Target, a DinB family protein from Bacillaceae: MINGGNTMSSIVLGQFNKVRGWTIQISEKLSEEMVNIQPEGFNNTIKWHLGHLVTETEYFMFELSKRPMNIPDHYNDFFAPGTKPANWIGQAPPLTELINELKDQLKRVNENPFETFHQILEKPVHGFTTMMDAASFSVLHESVHIGHIEAMERLLKISDL

Starting binder, a 92-residue minibinder: HFFDGMSPPQLVAAYLLLVLLDLDNIGDDPDERRERIEVRRFEFRMYRDFFREWRERRGDDDGEESDEEQLFVDEESEAFFDRLFDAFLERR

Predicted structure:
Amino acid sequence: MINGGNTMSSIVLGQFNKVRGWTIQISEKLSEEMVNIQPEGFNNTIKWHLGHLVTETEYFMFELSKRPMNIPDHYNDFFAPGTKPANWIGQAPPLTELINELKDQLKRVNENPFETFHQILEKPVHGFTTMMDAASFSVLHESVHIGHIEAMERLLKISDL
Amino acid sequence: HFFDGMSPPQLVAAYLLLVLLDLDNIGDDPDERRERIEVRRFEFRMYRDFFREWRERRGDDDGEESDEEQLFVDEESEAFFDRLFDAFLERR
Repeated sequence: MINGGNTMSSIVLGQFNKVRGWTIQISEKLSEEMVNIQPEGFNNTIKWHLGHLVTETEYFMFELSKRPMNIPDHYNDFFAPGTKPANWIGQAPPLTELINELKDQLKRVNENPFETFHQILEKPVHGFTTMMDAASFSVLHESVHIGHIEAMERLLKISDL
Repeated sequence: HFFDGMSPPQLVAAYLLLVLLDLDNIGDDPDERRERIEVRRFEFRMYRDFFREWRERRGDDDGEESDEEQLFVDEESEAFFDRLFDAFLERR
């Protein structure tokens, strides 16, 4: 059913811009030290959530649409689903790098967004039939991780770290 | 304060809800807010189902829930989210 396709694409793009703006704004107020602390009751760190957003949004917005990926290759080793800081080998990216990747990714999402969002997937993936489905899910996905980041920040400030 | 006394998953749910409600530009119109509640309740259940299915497809062990799954791990957490969402709409 067609229900205002151009209007829906504009809404999803606007929502993504808004939610990524919050991620960037929040992350710019954090310190390298704070993002590396794993708060009690959580399985990850804020740094993991930021890197996971970069990594998974690249999957949802670029890999699924068969566009070139443009994030560091090793991000999957640190931030893909199923990874966690306790298992990291080597030095994870610093916060300043992650913020720059979040900003660069936002810029790239805004390049030709409507052409991308209207792509029909050759085969359903994760229940998605169009790129707009993946983009809508990416908005929800980012919102969930912002919830984690905000909760973690609150607990870290209360715990006198 | 609204957040005082919440457990980690409850805090995540509360902040998630604030983000989603703000994304939708929900104003003071009670009918619009009620409609958005039902949409968001449905979306949270879809999100839970997606990550459960995704974990099963990747062959991950049953012993560890991801942070994405922790919010919706049982009926108590889901019921808390529903109560929180209702309370948020009624506190103006």

The site is mostly helical. One stretch of the target, from Phe137 to Leu155, offers nonpolar side chains, the small Gly147 and Ala151, and the charged Glu150 and Arg154. Beside it lie Gln15, Lys18 and Trp22 on another helix, and loops carrying Phe42 and Pro81. The starting binder lays its first helix along this site, with further contacts from its second and third helices.

Every structure and outcome here comes from computer prediction, not from experiment. Each trial edits the parent, meaning the best design up to that point, and is compared with it.

Does p.Val12Asn compromise recognition of the target? Yes, recognition is predicted to suffer badly. In the parent, Val12 on the binder's first helix nestles against the target's Phe42, Gly147 and His148. The variant cannot be placed reliably on the target, so its contacts are unknown. Asparagine is close to valine in size, but its amide needs hydrogen-bond partners, which this spot may not supply. Val12 stays.

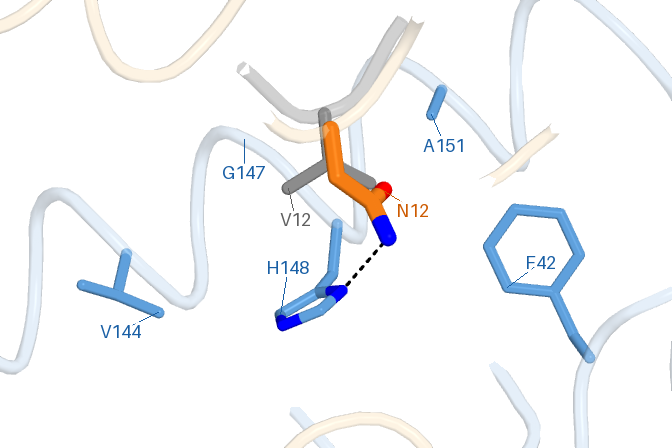
Close-up of p.Val12Asn near the target's Phe42, Gly147 and His148, with the old side chain gray, the new one orange and target residues blue. Dashes in these pictures mark polar contacts in a single prediction; the text follows the consensus of the predictions, so the two can differ.

Does p.Leu11Phe hurt or help binding? It hurts, by a large predicted margin. The binder's Leu11, also on the first helix, rests against the target's Ala151, Arg154 and Leu155. With phenylalanine, no dependable arrangement of the complex emerges. Both side chains are hydrophobic, so shape is the likely problem: a broad, rigid ring may not fit where leucine does. The edit is dropped.

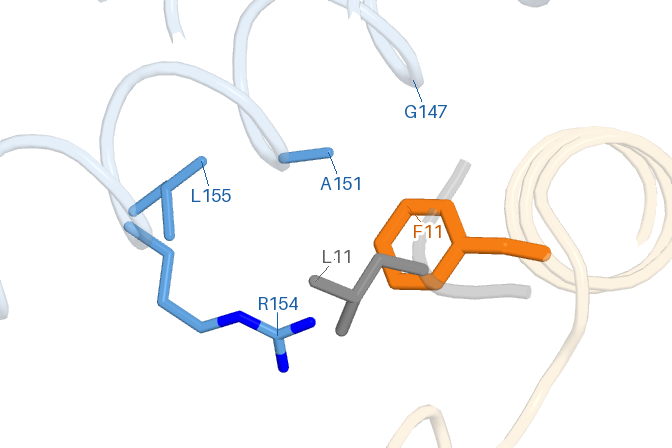
The edit p.Leu11Phe beside the target's Ala151, Arg154 and Leu155.

Is p.Asp4Tyr + p.Leu16Pro worth making? Probably not; binding is predicted to fall steeply. The binder's Asp4, in the opening loop, forms a salt bridge with the target's Arg154, while Leu16 on the first helix touches the target's Ser143 and Val144. The variant's position is uncertain. Tyrosine removes a charge and proline tends to break a helix, but the trial cannot separate these effects. Neither edit is kept.

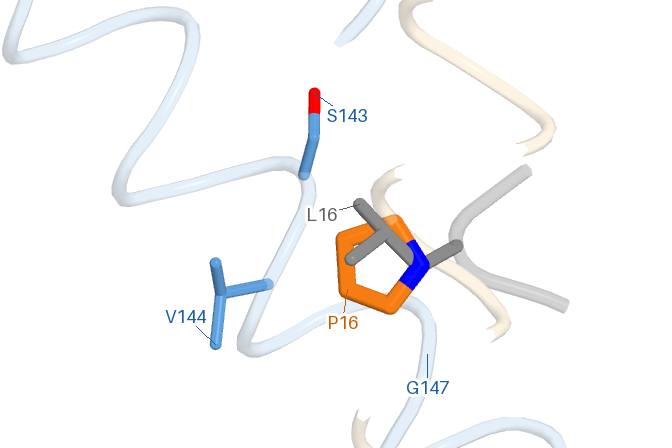
The edit p.Leu16Pro with the target's Ser143, Val144 and Gly147.

Is binding preserved, improved or reduced following p.Leu11Glu? Greatly reduced, in the prediction. The binder again gives up the leucine that meets the target's Ala151, Arg154 and Leu155, and again finds no trustworthy placement. Glutamate could in principle pair with the arginine, but it also brings a charge against nonpolar neighbors. Together with the phenylalanine result, this suggests that the position needs both leucine's shape and its hydrophobicity. Leu11 stays.

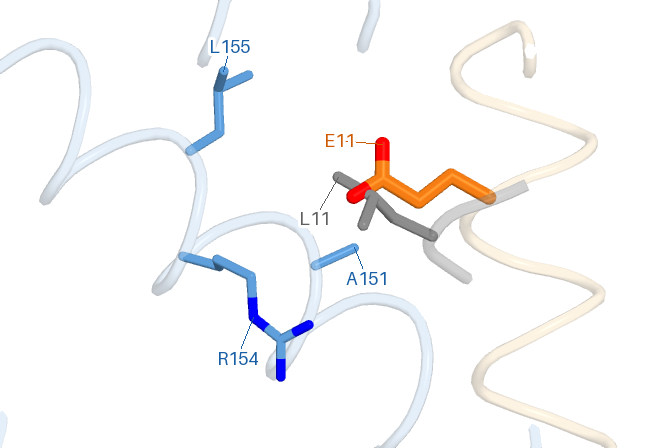
The edit p.Leu11Glu beside the target's Ala151, Arg154 and Leu155.

How would binding shift if the binder took on p.Phe3Thr + p.Glu43Phe? It is predicted to weaken sharply. The binder's Phe3, in the opening loop, lies against the target's Arg154, and Glu43 on the second helix only grazes the target's Leu140. The variant has no reliable bound position. Losing an aromatic ring beside arginine could be costly, as could adding a bulky one at position 43, and neither is tried alone. Both edits are discarded.

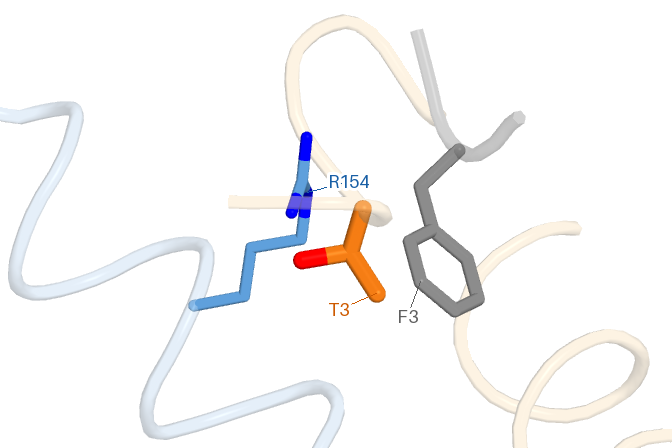
The edit p.Phe3Thr near the target's Arg154, with the variant laid onto the parent's pose.

Does p.Leu23Glu hurt binding? Yes, it is expected to hurt a great deal. The binder's Leu23, late in the first helix, sits among the target's Gln15, Lys18, Val19 and Trp22. With glutamate, the complex cannot be modelled with confidence. The nearby lysine offers a positive charge, but leucine probably serves to cover the valine, the tryptophan and the lysine's carbon chain, a job that suits a carboxylate poorly. Leu23 stays.

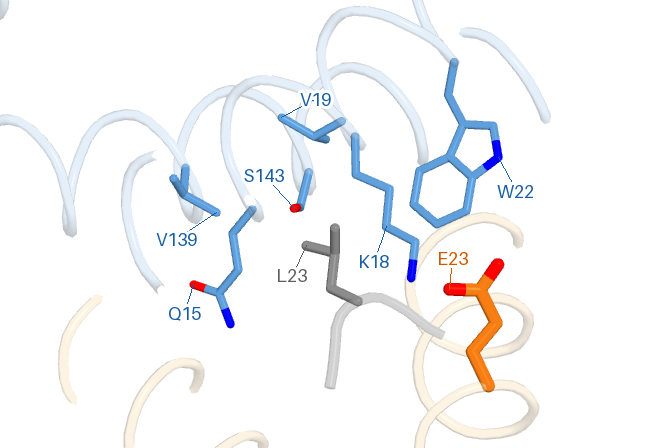
The edit p.Leu23Glu near the target's Gln15, Lys18, Val19 and Trp22, with the variant laid onto the parent's pose.

Does p.Leu16Thr compromise recognition of the target? No, predicted recognition improves. On the binder's first helix, leucine touches the target's Ser143 and Val144, whereas threonine keeps only Val144. Elsewhere, the binder's Asp67 gains a hydrogen bond to the backbone of the target's Asn44. A shorter side chain may let the helix settle more comfortably on the target. This variant becomes the parent.

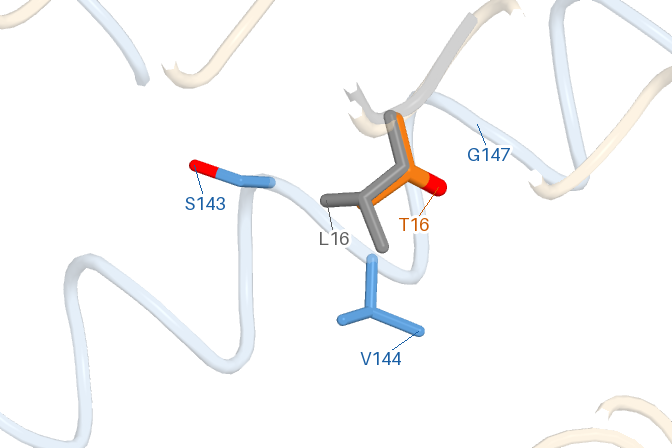
The edit p.Leu16Thr facing the target's Ser143, Val144 and Gly147.

Does p.Asp60Gly hurt or help binding? Neither; the prediction is about the same. The binder's Asp60 lies in a loop and just brushes the target's Gly82, and glycine makes no lasting contact. So marginal a position probably has little to lose. The parent is unchanged.

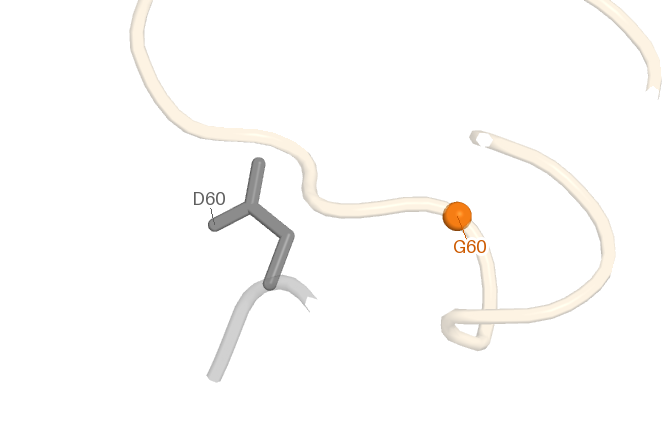
The edit p.Asp60Gly, with the parent laid onto the new pose and no target residue close enough to draw.

Is p.Leu20Pro worth making? Probably not; a large loss of binding is predicted. The binder's Leu20 reaches from the first helix to the target's Leu140 and Ser143 in the starting model, and the proline variant has no credible placement. Proline removes that reach and cannot donate the backbone hydrogen bond a helix needs, so it may also distort the neighboring contacts. Leu20 stays.

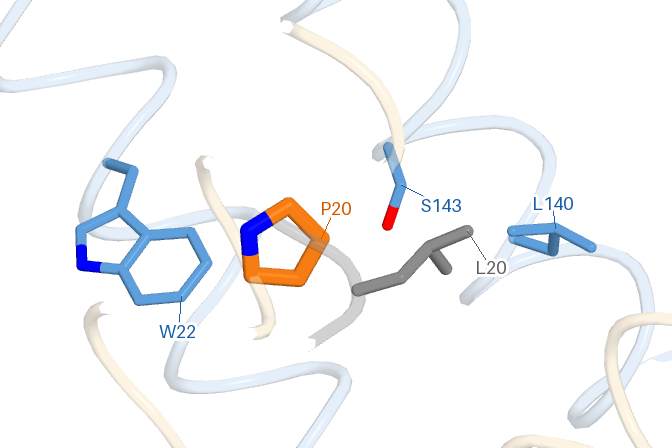
The edit p.Leu20Pro near the target's Trp22, Leu140 and Ser143.

Is binding preserved, improved or reduced following p.Thr16Ala? Preserved, as modelled. The binder's threonine rests on the target's Val144, while alanine only skims Ser143, Val144 and Gly147. The binder's Phe44 gains contact with the target's Leu140 and its Leu23 gains a backbone hydrogen bond to the target's Gln15, but its Asp67 loses hydrogen bonds to the backbone of the target's Asn43 and Asn44. Since alanine does about as well, threonine's advantage over leucine probably comes from its size rather than its hydroxyl. The parent keeps Thr16.

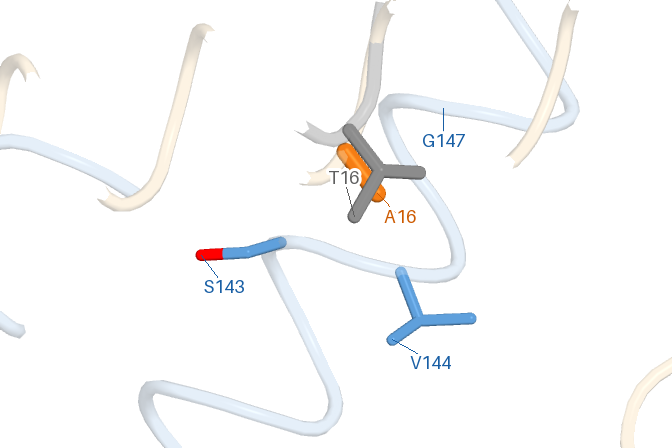
The edit p.Thr16Ala facing the target's Ser143, Val144 and Gly147.

How would binding shift if the binder took on p.Tyr15Glu? It is not expected to shift appreciably. The binder's Tyr15, on the first helix, covers the target's Gly147, Glu150, Ala151 and Arg154. Glutamate still meets Gly147, Glu150 and Ala151 and forms a salt bridge with Arg154, but it sits close to the like charge of Glu150. The binder's Asp4 also loses its own bridge to Arg154, and its Leu23 loses touch with the target's Val19. Gains and costs seem to cancel, and Tyr15 stays.

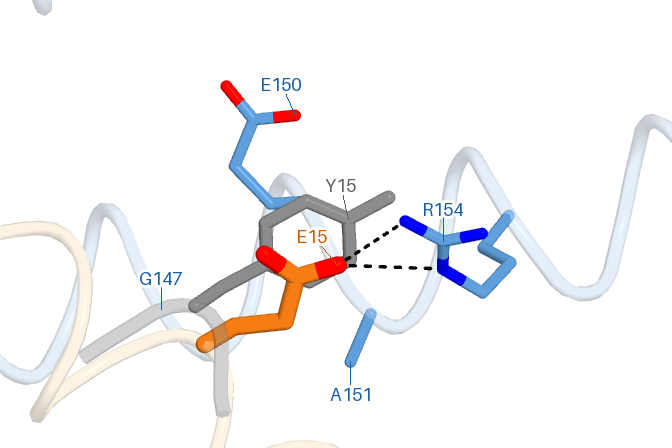
The edit p.Tyr15Glu among the target's Gly147, Glu150, Ala151 and Arg154.

Does p.Trp54Arg hurt binding? No, it is predicted to help. The binder's Trp54, on the second helix, leans on the target's Pro81 and His126. Arginine keeps Pro81 and adds a salt bridge with the target's Glu56. Nearby, the binder's Ser66 meets the target's Trp48, and its Asp67 trades a backbone hydrogen bond with the target's His148 for one with Asn44. The new charge pair is a plausible source of the gain, since arginine's long chain can still lie against the proline. This variant, carrying Thr16 and Arg54, becomes the parent.

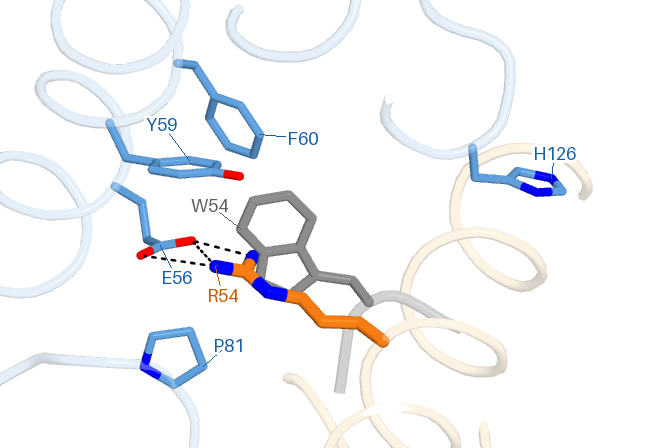
The edit p.Trp54Arg with the target's Glu56, Pro81 and His126.

Does p.Val19Arg compromise recognition of the target? No, predicted recognition is essentially unaffected. The binder's Val19, on the first helix, touches the target's Trp22, Ser143 and Ile146. Arginine keeps Trp22 and Ile146, gives up Ser143 and forms a salt bridge with the target's Glu150. Farther off, the binder's Asp67 shifts from the target's Phe42 and Asn43 toward Trp48 and His148. The bridge may merely repay the loss of valine's compact fit. The edit is not carried forward.

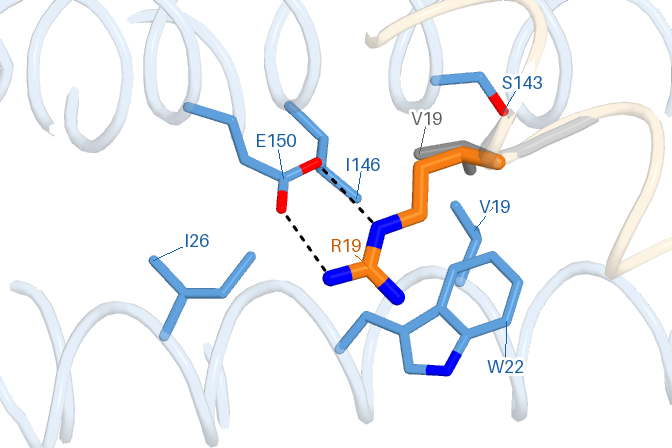
The edit p.Val19Arg near the target's Trp22, Ser143, Ile146 and Glu150.

Does p.Asn25Gly + p.Ile37Arg hurt or help binding? It helps, according to the prediction. In this parent, neither Asn25 at the end of the binder's first helix nor Ile37 on its second holds a steady target contact, and their replacements do not either. The binder's Val12 gains contact with the target's Gly147, and its Leu23 and Ile26 with the target's Gln15. Meanwhile its Leu20, Leu23 and Asp24 lose their links to the target's Leu140, Trp22 and Gln15, respectively. These shifts do not clearly explain the gain. Glycine may ease the turn out of the helix, or arginine may suit its surroundings better, but neither edit can be credited alone. Both enter the parent.

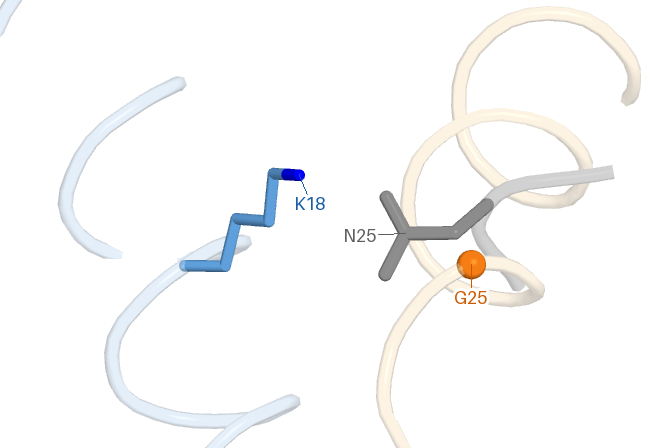
The edit p.Asn25Gly near the target's Lys18.

Is p.Tyr47Met worth making? Probably not; binding is predicted to fall. The binder's Tyr47, on the second helix, lies against the target's Phe137 and Leu140. Methionine keeps both and also reaches the target's His141 and Val144, while the binder's Leu20 and Glu43 pick up Leu140. However, the binder's Val12 loses the target's Gly147, and its Leu23 and Ile26 lose interactions with the target's Gln15. Touching more residues need not mean a better fit, and the flat, rigid ring may position the binder better than a flexible chain. Tyr47 stays.

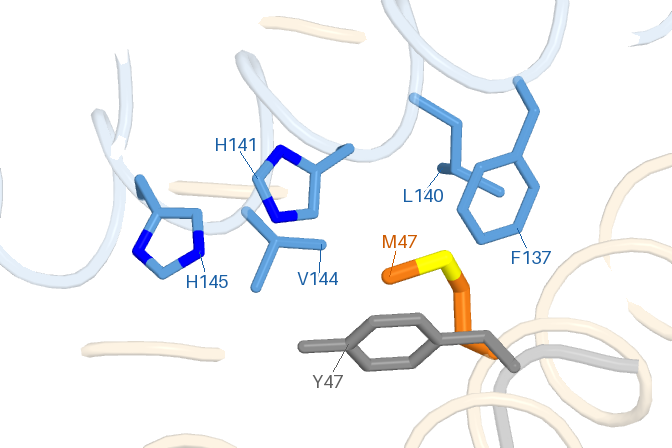
The edit p.Tyr47Met with the target's Phe137, Leu140, His141 and Val144.

The best design overall carries p.Leu16Thr + p.Asn25Gly + p.Ile37Arg + p.Trp54Arg. It is predicted to bind far better than the starting binder, and its interface is modelled with confidence.

Final binder: HFFDGMSPPQLVAAYTLLVLLDLDGIGDDPDERRERREVRRFEFRMYRDFFRERRERRGDDDGEESDEEQLFVDEESEAFFDRLFDAFLERR

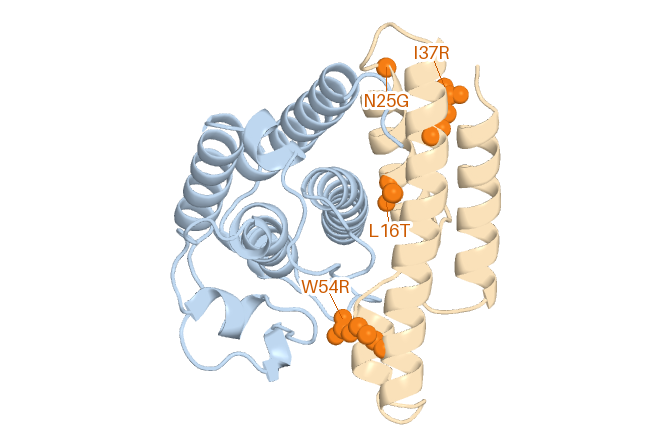
The whole final complex, with the target pale blue, the binder pale orange and the side chains that differ from the start as orange spheres.

For this target, the predictions favor a binder whose first helix presents well-fitted aliphatic side chains: Leu11 against the target's Ala151 and Leu155, Val12 against Phe42 and Gly147, Leu20 by Ser143, and Leu23 among Gln15, Lys18 and Val19. Binder position 16, facing the target's Val144, does better with a small residue such as threonine or alanine. On the second helix, tyrosine is preferred to methionine at position 47, against the target's Phe137 and Leu140.

Arginine is favored over tryptophan at binder position 54, although its bridge to the target's Glu56 is not among the final model's contacts. Gly25 and Arg37 are supported only as a pair. Glutamate at binder position 15 and arginine at 19 are tolerated, but their salt bridges bring no predicted gain. The predictions argue against proline within the first helix, a ring or an acid at position 11, an amide at 12 and an acid at 23, even when the target offers an opposite charge close by.